# Mutations at the interface between a nanobody and Helicobacter pylori FliW 1

Target, flagellar assembly factor FliW 1: MNYFLKAPILGFEHINEVRLEKIDSLFSRLMGQTNSPMALDMVLVNPYCLREYSFVIPKYIELLLELDSHSKVEVYCVVVLQKNLEDSMVNFLAPLVFNSKNGFGAQVALSMMDYPDFGFRDPLKSFVVKERERA

Starting binder, a nanobody (VHH): QVQLQESGGGLVQAGGSLRLSCAASGTNFEDRFFGWYRQAPGKEREFVATIYPGGLIAYADSVKGRFTISRDNAKNTVYLQMNSLKPEDTAVYYCAVGDSRYLTPSYWGQGTQVTVSS

Predicted complex (target, then binder):
Amino acid sequence: MNYFLKAPILGFEHINEVRLEKIDSLFSRLMGQTNSPMALDMVLVNPYCLREYSFVIPKYIELLLELDSHSKVEVYCVVVLQKNLEDSMVNFLAPLVFNSKNGFGAQVALSMMDYPDFGFRDPLKSFVVKERERA
Amino acid sequence: QVQLQESGGGLVQAGGSLRLSCAASGTNFEDRFFGWYRQAPGKEREFVATIYPGGLIAYADSVKGRFTISRDNAKNTVYLQMNSLKPEDTAVYYCAVGDSRYLTPSYWGQGTQVTVSS
Repeated sequence: MNYFLKAPILGFEHINEVRLEKIDSLFSRLMGQTNSPMALDMVLVNPYCLREYSFVIPKYIELLLELDSHSKVEVYCVVVLQKNLEDSMVNFLAPLVFNSKNGFGAQVALSMMDYPDFGFRDPLKSFVVKERERA
Repeated sequence: QVQLQESGGGLVQAGGSLRLSCAASGTNFEDRFFGWYRQAPGKEREFVATIYPGGLIAYADSVKGRFTISRDNAKNTVYLQMNSLKPEDTAVYYCAVGDSRYLTPSYWGQGTQVTVSS
């Protein structure tokens, strides 16, 4: 699905149109929709599959994305893949929020003071679900 | 060279169970992700389940809670336990393997037919 970014992705402030393609329930790919030779191409992870994850969407983001009670909000975190997948790093302090109803998206900056258990570079191996152990 | 051999397909009544197996050779089994995909007649191949190195697992929404993917590193084998089968699960099921750095399958098995009767 194509999205228009109402707030930019850090480090890619010149890219305002992106395409989100789901790979599976865990990973997605995000690609910039620009003629720039340094086009955005990154992997996203569904944070709800990795850990307990919740945050308050800031009011200004609600306004930018035109969120209402019927909006379908999708949340992803950027992951930097490593040769060993378990060592890949997730940024839980800068989620991407998409309103799939209207095609608006934004990256949200969360404060570590408000979310002390979230990190900028948390390894995936820290969040591998061991469902048999928890049952 | 990488070879994948699926087995365990067949005919089963709705509500029944099947276990698919995928024996892998010619690859470093522990460093690769493995997936199950399926293709019904006249439809595009669709994702069913993936198991990544280190134990991360992904499922399609349509099979979540009914299907379980697992791997046995000692046997170089990936499994798909399919419970509560429905007629819409009827398809050719493919095992696939790929490099976790690219998240795209590089090699595919020949497929095994699963038919779920009402």

The site centres on the target's Ile23–Phe27 stretch, a loop running into a strand, where acidic Asp24 lies among hydrophobic side chains. At the start, binder Tyr52 in CDR2 hydrogen-bonds to target Asp24 and rests against Leu26, Phe27 and Leu85. Binder Leu103 in CDR3 meets target Ile23, Phe27 and Val43, while Phe47 of the nanobody framework adjoins Asp24.

All structures and binding effects described here are model predictions, not experimental observations. Residues are numbered sequentially along each chain, without an antibody numbering scheme. Mutations are always in the binder, and each variant is built on and compared with the template, the best design up to that point.

## The loops around target Asp24 and Phe27

In the presence of p.Ala58Val + p.Thr104Arg, predicted binding to the target appears greatly enhanced. In CDR2, Val58 keeps alanine's contact with target Asp24 and also reaches Leu26. In CDR3, where Thr104 has no steady partner, arginine forms a salt bridge with target Asp41 and lies against Arg29 despite their like charges.

The pose also shifts. Binder Phe33 and Tyr37 engage target Ile23, and binder Thr50 meets Asp24. Meanwhile, binder Tyr52 leaves target Leu26, Leu56 leaves Leu124, and Tyr59 loses its backbone hydrogen bond to Ser25. Added hydrophobic contact and charge pairing may both contribute, and this variant becomes the template.

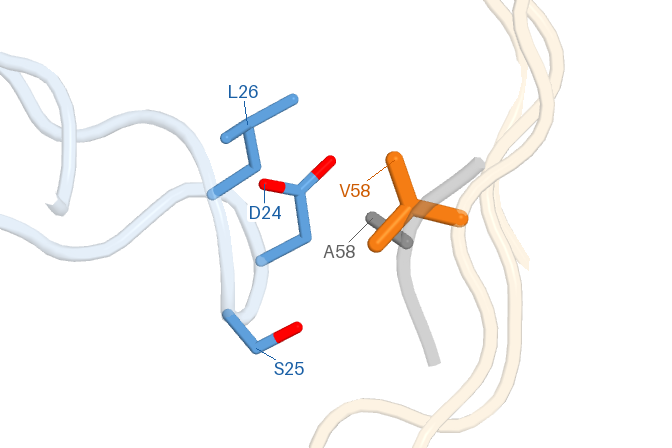
Binder p.Ala58Val beside target Asp24, Ser25 and Leu26, with the old side chain gray, the new one orange and target residues blue. Dashes in these pictures mark polar contacts in a single prediction; the text goes by what most predictions agree on, which may be fewer bonds.

In our computational screen, p.Phe33Ile + p.Ile57Val is predicted to weaken binding sharply. No reliable pose emerges, so new contacts cannot be read. In the template, Phe33 of CDR1 covers target Ile23, whereas Ile57 of CDR2 only grazes Glu131. Losing the broad aromatic face is the likelier cost.

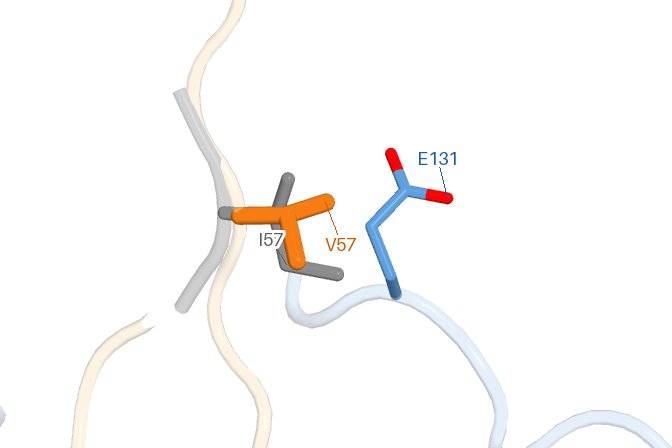
Binder p.Ile57Val overlaid on the template pose, near target Glu131.

In this model, p.Val58Leu + p.Leu103Phe appears to leave the binder much worse at binding the target, without a settled pose. Template Val58 fits against target Asp24 and Leu26, and Leu103 against Phe27, Val43 and Leu81. Both replacements are hydrophobic but larger, which suggests crowding at one or both positions.

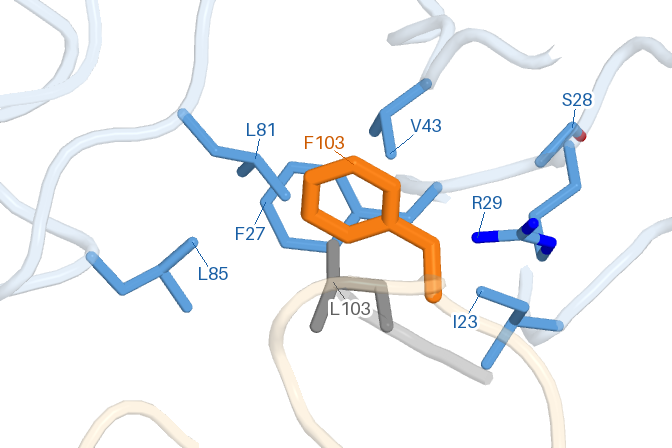
Binder p.Leu103Phe overlaid on the template pose, among target Ile23, Phe27, Val43, Leu81 and Leu85.

With p.Tyr52Leu + p.Tyr59Gln, both in CDR2, predicted binding appears severely diminished, and the pose is uncertain. Leucine has neither the hydroxyl that Tyr52 offers target Asp24 nor the ring it lays against Phe27 and Leu85. Binder Tyr59 merely brushes target Ser25, so position 52 is the stronger suspect.

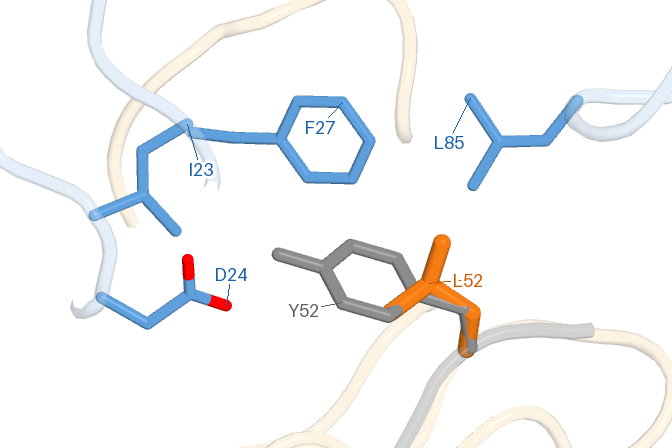
Binder p.Tyr52Leu overlaid on the template pose, with target Ile23, Asp24, Phe27 and Leu85.

In our screen, p.Thr50Ile + p.Tyr52Met + p.Gly54Ala is predicted to weaken binding drastically, leaving no dependable pose. Template Thr50 and Tyr52 both hydrogen-bond to target Asp24, and their nonpolar replacements would leave that carboxylate poorly satisfied. Binder Gly54 has no steady contact, although alanine could restrict the CDR2 backbone.

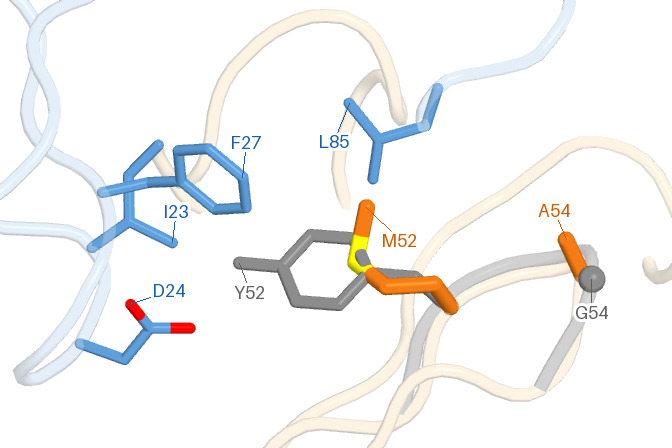
Binder p.Tyr52Met and p.Gly54Ala overlaid on the template pose, with target Ile23, Asp24, Phe27 and Leu85.

## The CDR2 edge and the CDR3 flank

In this model, p.Gly55Tyr + p.Ile57Arg appears to leave the binder about as good at binding as before. Tyr55, like the glycine, only skims target Glu131. Arg57 turns isoleucine's marginal contact with that glutamate into a salt bridge, but binder Tyr102 loses its backbone hydrogen bond to target Arg29. The changes may cancel, or a peripheral ion pair may be worth little against competing water. The template is retained.

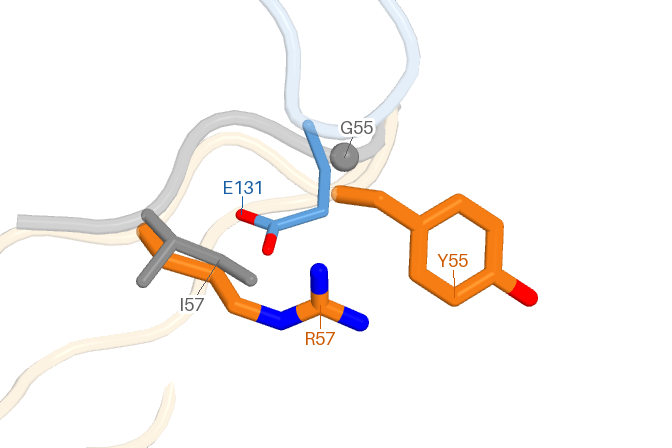
Binder p.Ile57Arg and p.Gly55Tyr beside target Glu131.

In the presence of p.Leu56Ala + p.Arg101Lys, modelled binding appears strongly diminished, and the binder cannot be placed reliably. Leu56 of CDR2 spans target Phe27 and Val128, a reach that alanine probably lacks. Arg101 of CDR3 makes only glancing contact with target Leu81, and lysine preserves its charge.

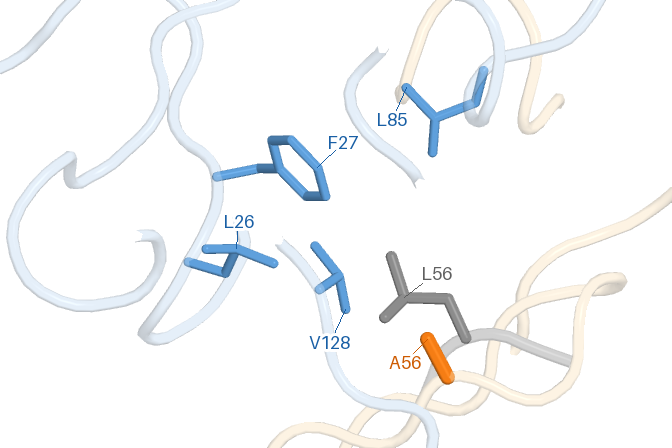
Binder p.Leu56Ala with target Leu26, Phe27, Leu85 and Val128.

In our computational screen, p.Tyr59Gly + p.Tyr102Ile is predicted to weaken binding greatly, with no trustworthy pose. The template contacts explain little: Tyr59 hardly reaches target Ser25, and Tyr102 bonds to target Arg29 through its backbone, which isoleucine shares. Glycine might loosen the strand following CDR2.

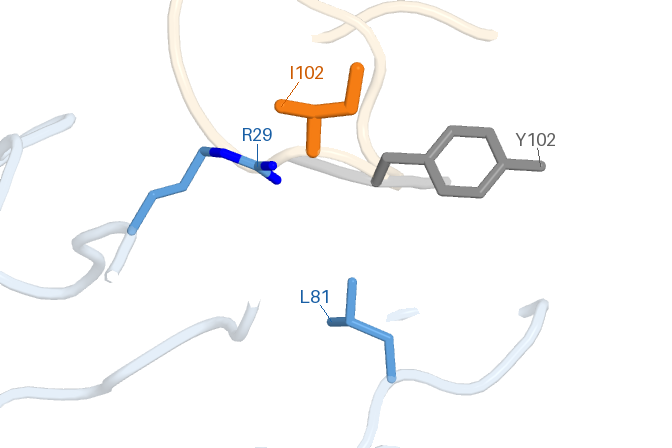
Binder p.Tyr102Ile overlaid on the template pose, near target Arg29 and Leu81.

In this model, p.Gly54Thr + p.Arg104Thr appears to leave the binder far worse at binding, and its placement is unresolved. Restoring Thr104 removes the salt bridge to target Asp41 and the long side chain lying along Arg29. This fits a useful role for arginine, although a branched residue replacing binder Gly54 could also strain CDR2.

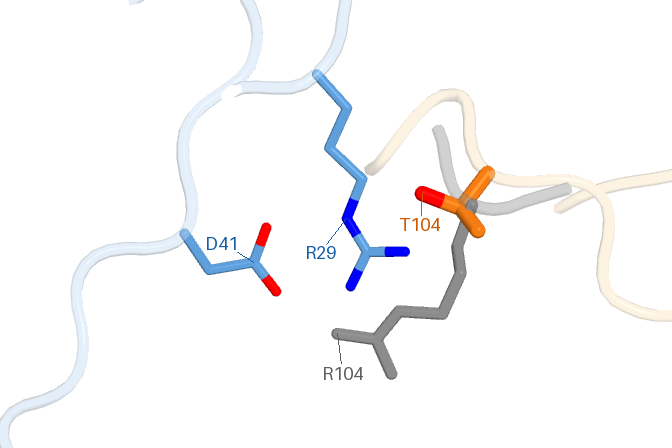
Binder p.Arg104Thr with target Arg29 and Asp41.

## The CDR2 face and neighbouring loops

With p.Tyr52Lys + p.Gly55His + p.Tyr102Met, predicted binding appears heavily diminished, and no clear pose remains. Lysine could in principle pair with target Asp24, but it cannot reproduce the flat ring of Tyr52 against Phe27 and Leu85. Binder position 55 has already accepted a bulky residue, and the bond from position 102 uses the backbone, so the lost ring at 52 is the simpler explanation.

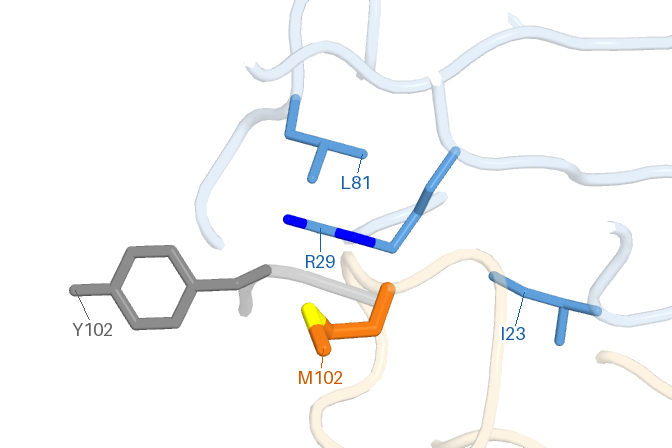
Binder p.Tyr102Met overlaid on the template pose, with target Ile23, Arg29 and Leu81.

In our screen, p.Phe33Val + p.Val58Lys + p.Tyr102Asn is predicted to weaken binding severely, giving no consistent pose. Valine shrinks the surface that Phe33 presents to target Ile23. Lysine brings a long, charged chain to the spot where Val58 fits against target Leu26, and nearby Asp24 may not compensate. The effect of binder Asn102 cannot be separated from these changes.

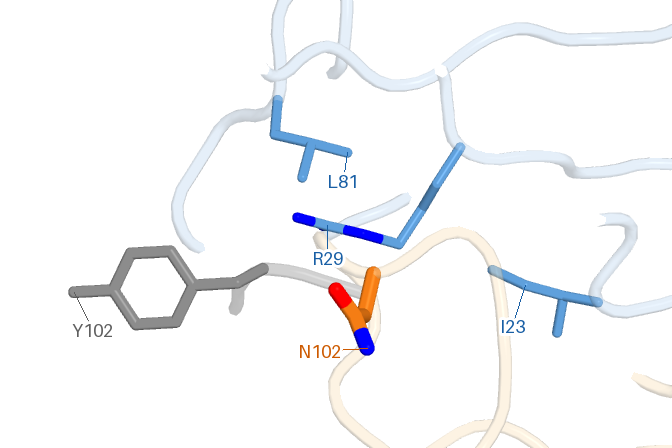
Binder p.Tyr102Asn overlaid on the template pose, with target Ile23, Arg29 and Leu81.

In this model, p.Thr50Gln + p.Leu56Gly + p.Arg101Lys appears to leave the binder much poorer at binding, without a credible pose. Glutamine can donate a hydrogen bond but may be too long to replace Thr50 beside target Asp24. Glycine removes the side chain that meets target Phe27 and Val128. Binder Lys101 again accompanies a truncated Leu56, so its own effect is unknown.

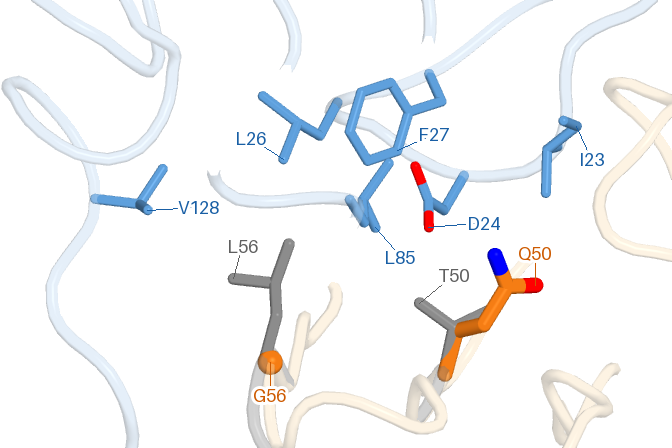
Binder p.Leu56Gly and p.Thr50Gln overlaid on the template pose, with target Asp24, Leu26, Phe27 and Val128.

In the presence of p.Tyr52Ala + p.Tyr59Ile, computed binding appears greatly diminished, and the pose is undefined. Alanine gives up both the hydrogen bond to target Asp24 and the ring against Phe27 and Leu85. That probably outweighs any change to the faint contact between binder Tyr59 and target Ser25, although a structural role for Tyr59 remains possible.

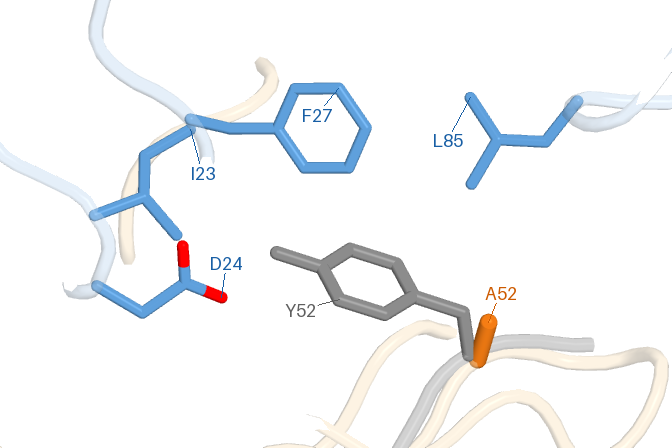
Binder p.Tyr52Ala overlaid on the template pose, with target Ile23, Asp24, Phe27 and Leu85.

## CDR1, CDR3 and the aromatic centre

In our computational screen, p.Asp31Arg + p.Arg101Ser + p.Tyr102Thr is predicted to strengthen binding. The contacts do not explain the gain. Position 31 in CDR1 has no steady partner before or after, Ser101 grazes target Leu81 as arginine does, and Thr102 preserves the backbone hydrogen bond to target Arg29. Smaller side chains may let CDR3 settle more easily. All three mutations enter the template.

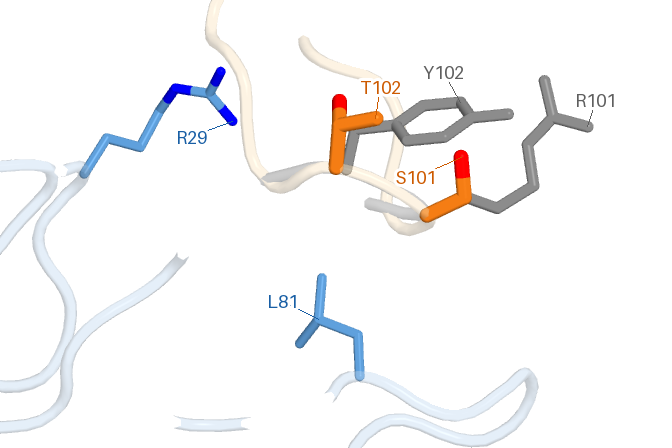
Binder p.Tyr102Thr and p.Arg101Ser near target Arg29 and Leu81.

In this model, p.Phe33Leu + p.Tyr52Ser + p.Leu56Pro appears to leave the binder far worse at binding, with no convincing pose. The variant removes the rings facing target Ile23 and Phe27, and serine is probably too short to reach Asp24 as tyrosine does. Proline replaces another contact with target Phe27 and may distort CDR2.

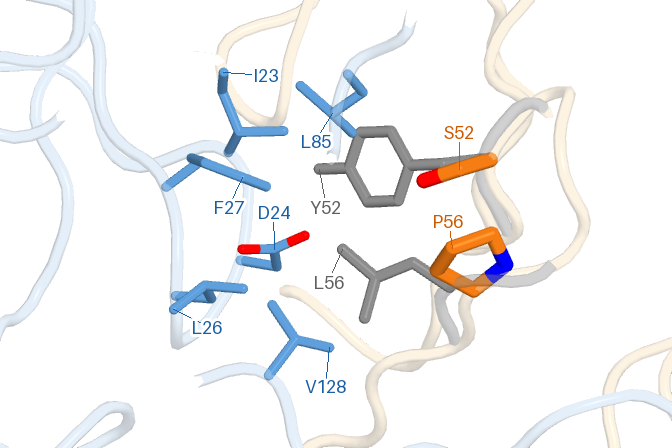
Binder p.Leu56Pro and p.Tyr52Ser overlaid on the template pose, with target Asp24, Leu26, Phe27 and Leu85.

In the presence of p.Thr102Asn + p.Pro105Leu, predicted binding appears enhanced. Asn102 maintains the backbone bond to target Arg29, while Leu105 gives up proline's slight touch on that residue. Binder Leu103 gains contact with target Ile23, perhaps because removing proline frees CDR3 to adjust. Both mutations join the template. Asn102 is thus compatible with this pose, which suggests that its earlier companions, Val33 and Lys58, account for that variant's decline.

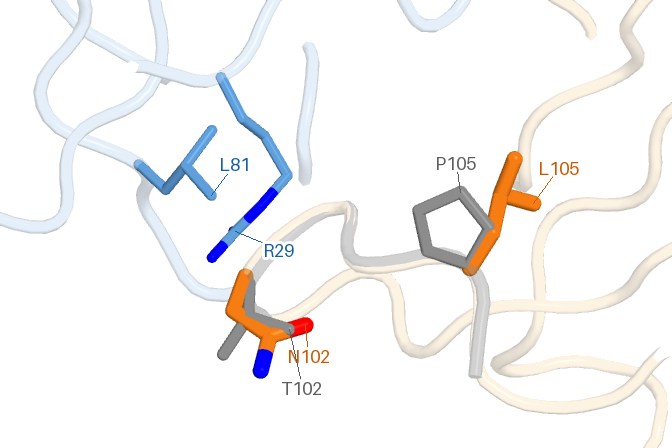
Binder p.Thr102Asn and p.Pro105Leu near target Arg29 and Leu81.

In our screen, p.Arg31Tyr + p.Tyr52Met + p.Leu103Val is predicted to weaken binding sharply, and the pose is no longer dependable. Methionine again lacks the ring and the donor to target Asp24. Valine shortens the side chain that spans target Ile23, Phe27, Val43 and Leu81. Either loss could suffice, whereas binder Arg31 only brushes target Lys83.

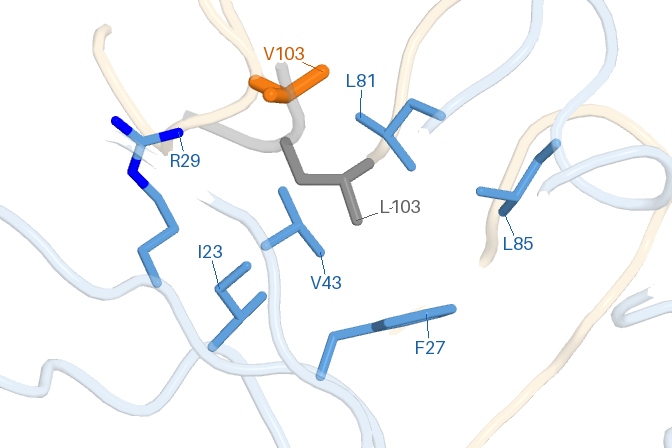
Binder p.Leu103Val overlaid on the template pose, among target Ile23, Phe27, Val43, Leu81 and Leu85.

In this model, p.Arg31Gln + p.Tyr52Trp appears to leave the binder worse at binding, though less severely than the other variants altering Tyr52. Tryptophan keeps the hydrogen bond to target Asp24 and the contacts with Phe27 and Leu85, and adds Ile23. Gln31 loses the faint contact with target Lys83. An aromatic donor seems to preserve the pose, but the contacts do not clearly explain the decline, which could reflect the larger ring or the change at 31.

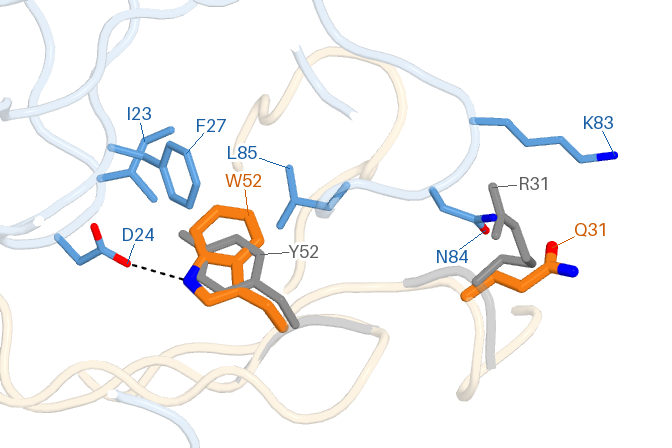
Binder p.Tyr52Trp and p.Arg31Gln with target Ile23, Asp24, Phe27, Lys83 and Leu85.

## The assembled interface

The best design carries p.Asp31Arg + p.Ala58Val + p.Arg101Ser + p.Tyr102Asn + p.Thr104Arg + p.Pro105Leu. It is predicted to bind far better than the starting nanobody, with a confidently modelled interface.

Final binder: QVQLQESGGGLVQAGGSLRLSCAASGTNFERRFFGWYRQAPGKEREFVATIYPGGLIVYADSVKGRFTISRDNAKNTVYLQMNSLKPEDTAVYYCAVGDSSNLRLSYWGQGTQVTVSS

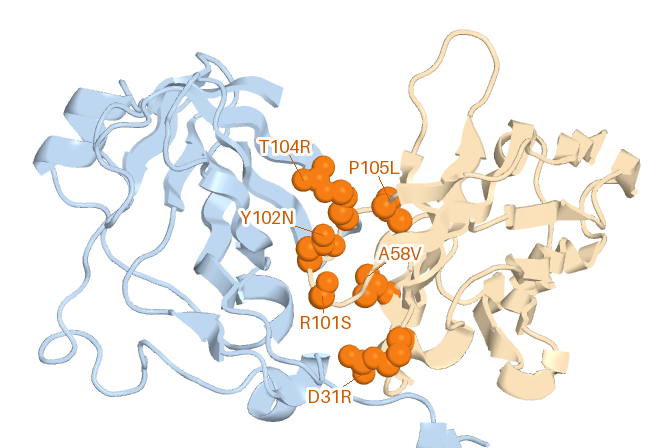
The whole final complex, with the target pale blue, the binder pale orange and side chains that differ from the start as orange spheres.

No mutation is tested alone, so the preferences at individual positions are inferences. Around target Asp24, the predictions favor neutral hydrogen-bond donors: a short threonine at binder position 50 and a tyrosine at 52, whose ring also covers target Phe27 and Leu85. Compact Val58 and framework Phe47 complete this enclosure.

On the neighbouring hydrophobic surface, they favor closely fitted side chains: Phe33 against target Ile23, Leu56 against Phe27 and Val128, and Leu103 among Ile23, Phe27, Val43 and Leu81. At the margins, they favor Arg104 paired with target Asp41. Backbone hydrogen bonds link binder Asn102 to target Arg29, binder Gly54 to target Arg132, and binder Tyr37 to the main chain of target Ile23. Small polar residues suit binder positions 101 and 102, and proline is dispensable at 105.

The predictions argue against removing the rings at binder positions 33 and 52, shortening Leu56, enlarging Val58, resizing Leu103, or replacing the donors around target Asp24 with nonpolar residues. An extra salt bridge to target Glu131 brings no net predicted gain in the variant that forms it, so the models favor preserving the central fit over adding peripheral contacts.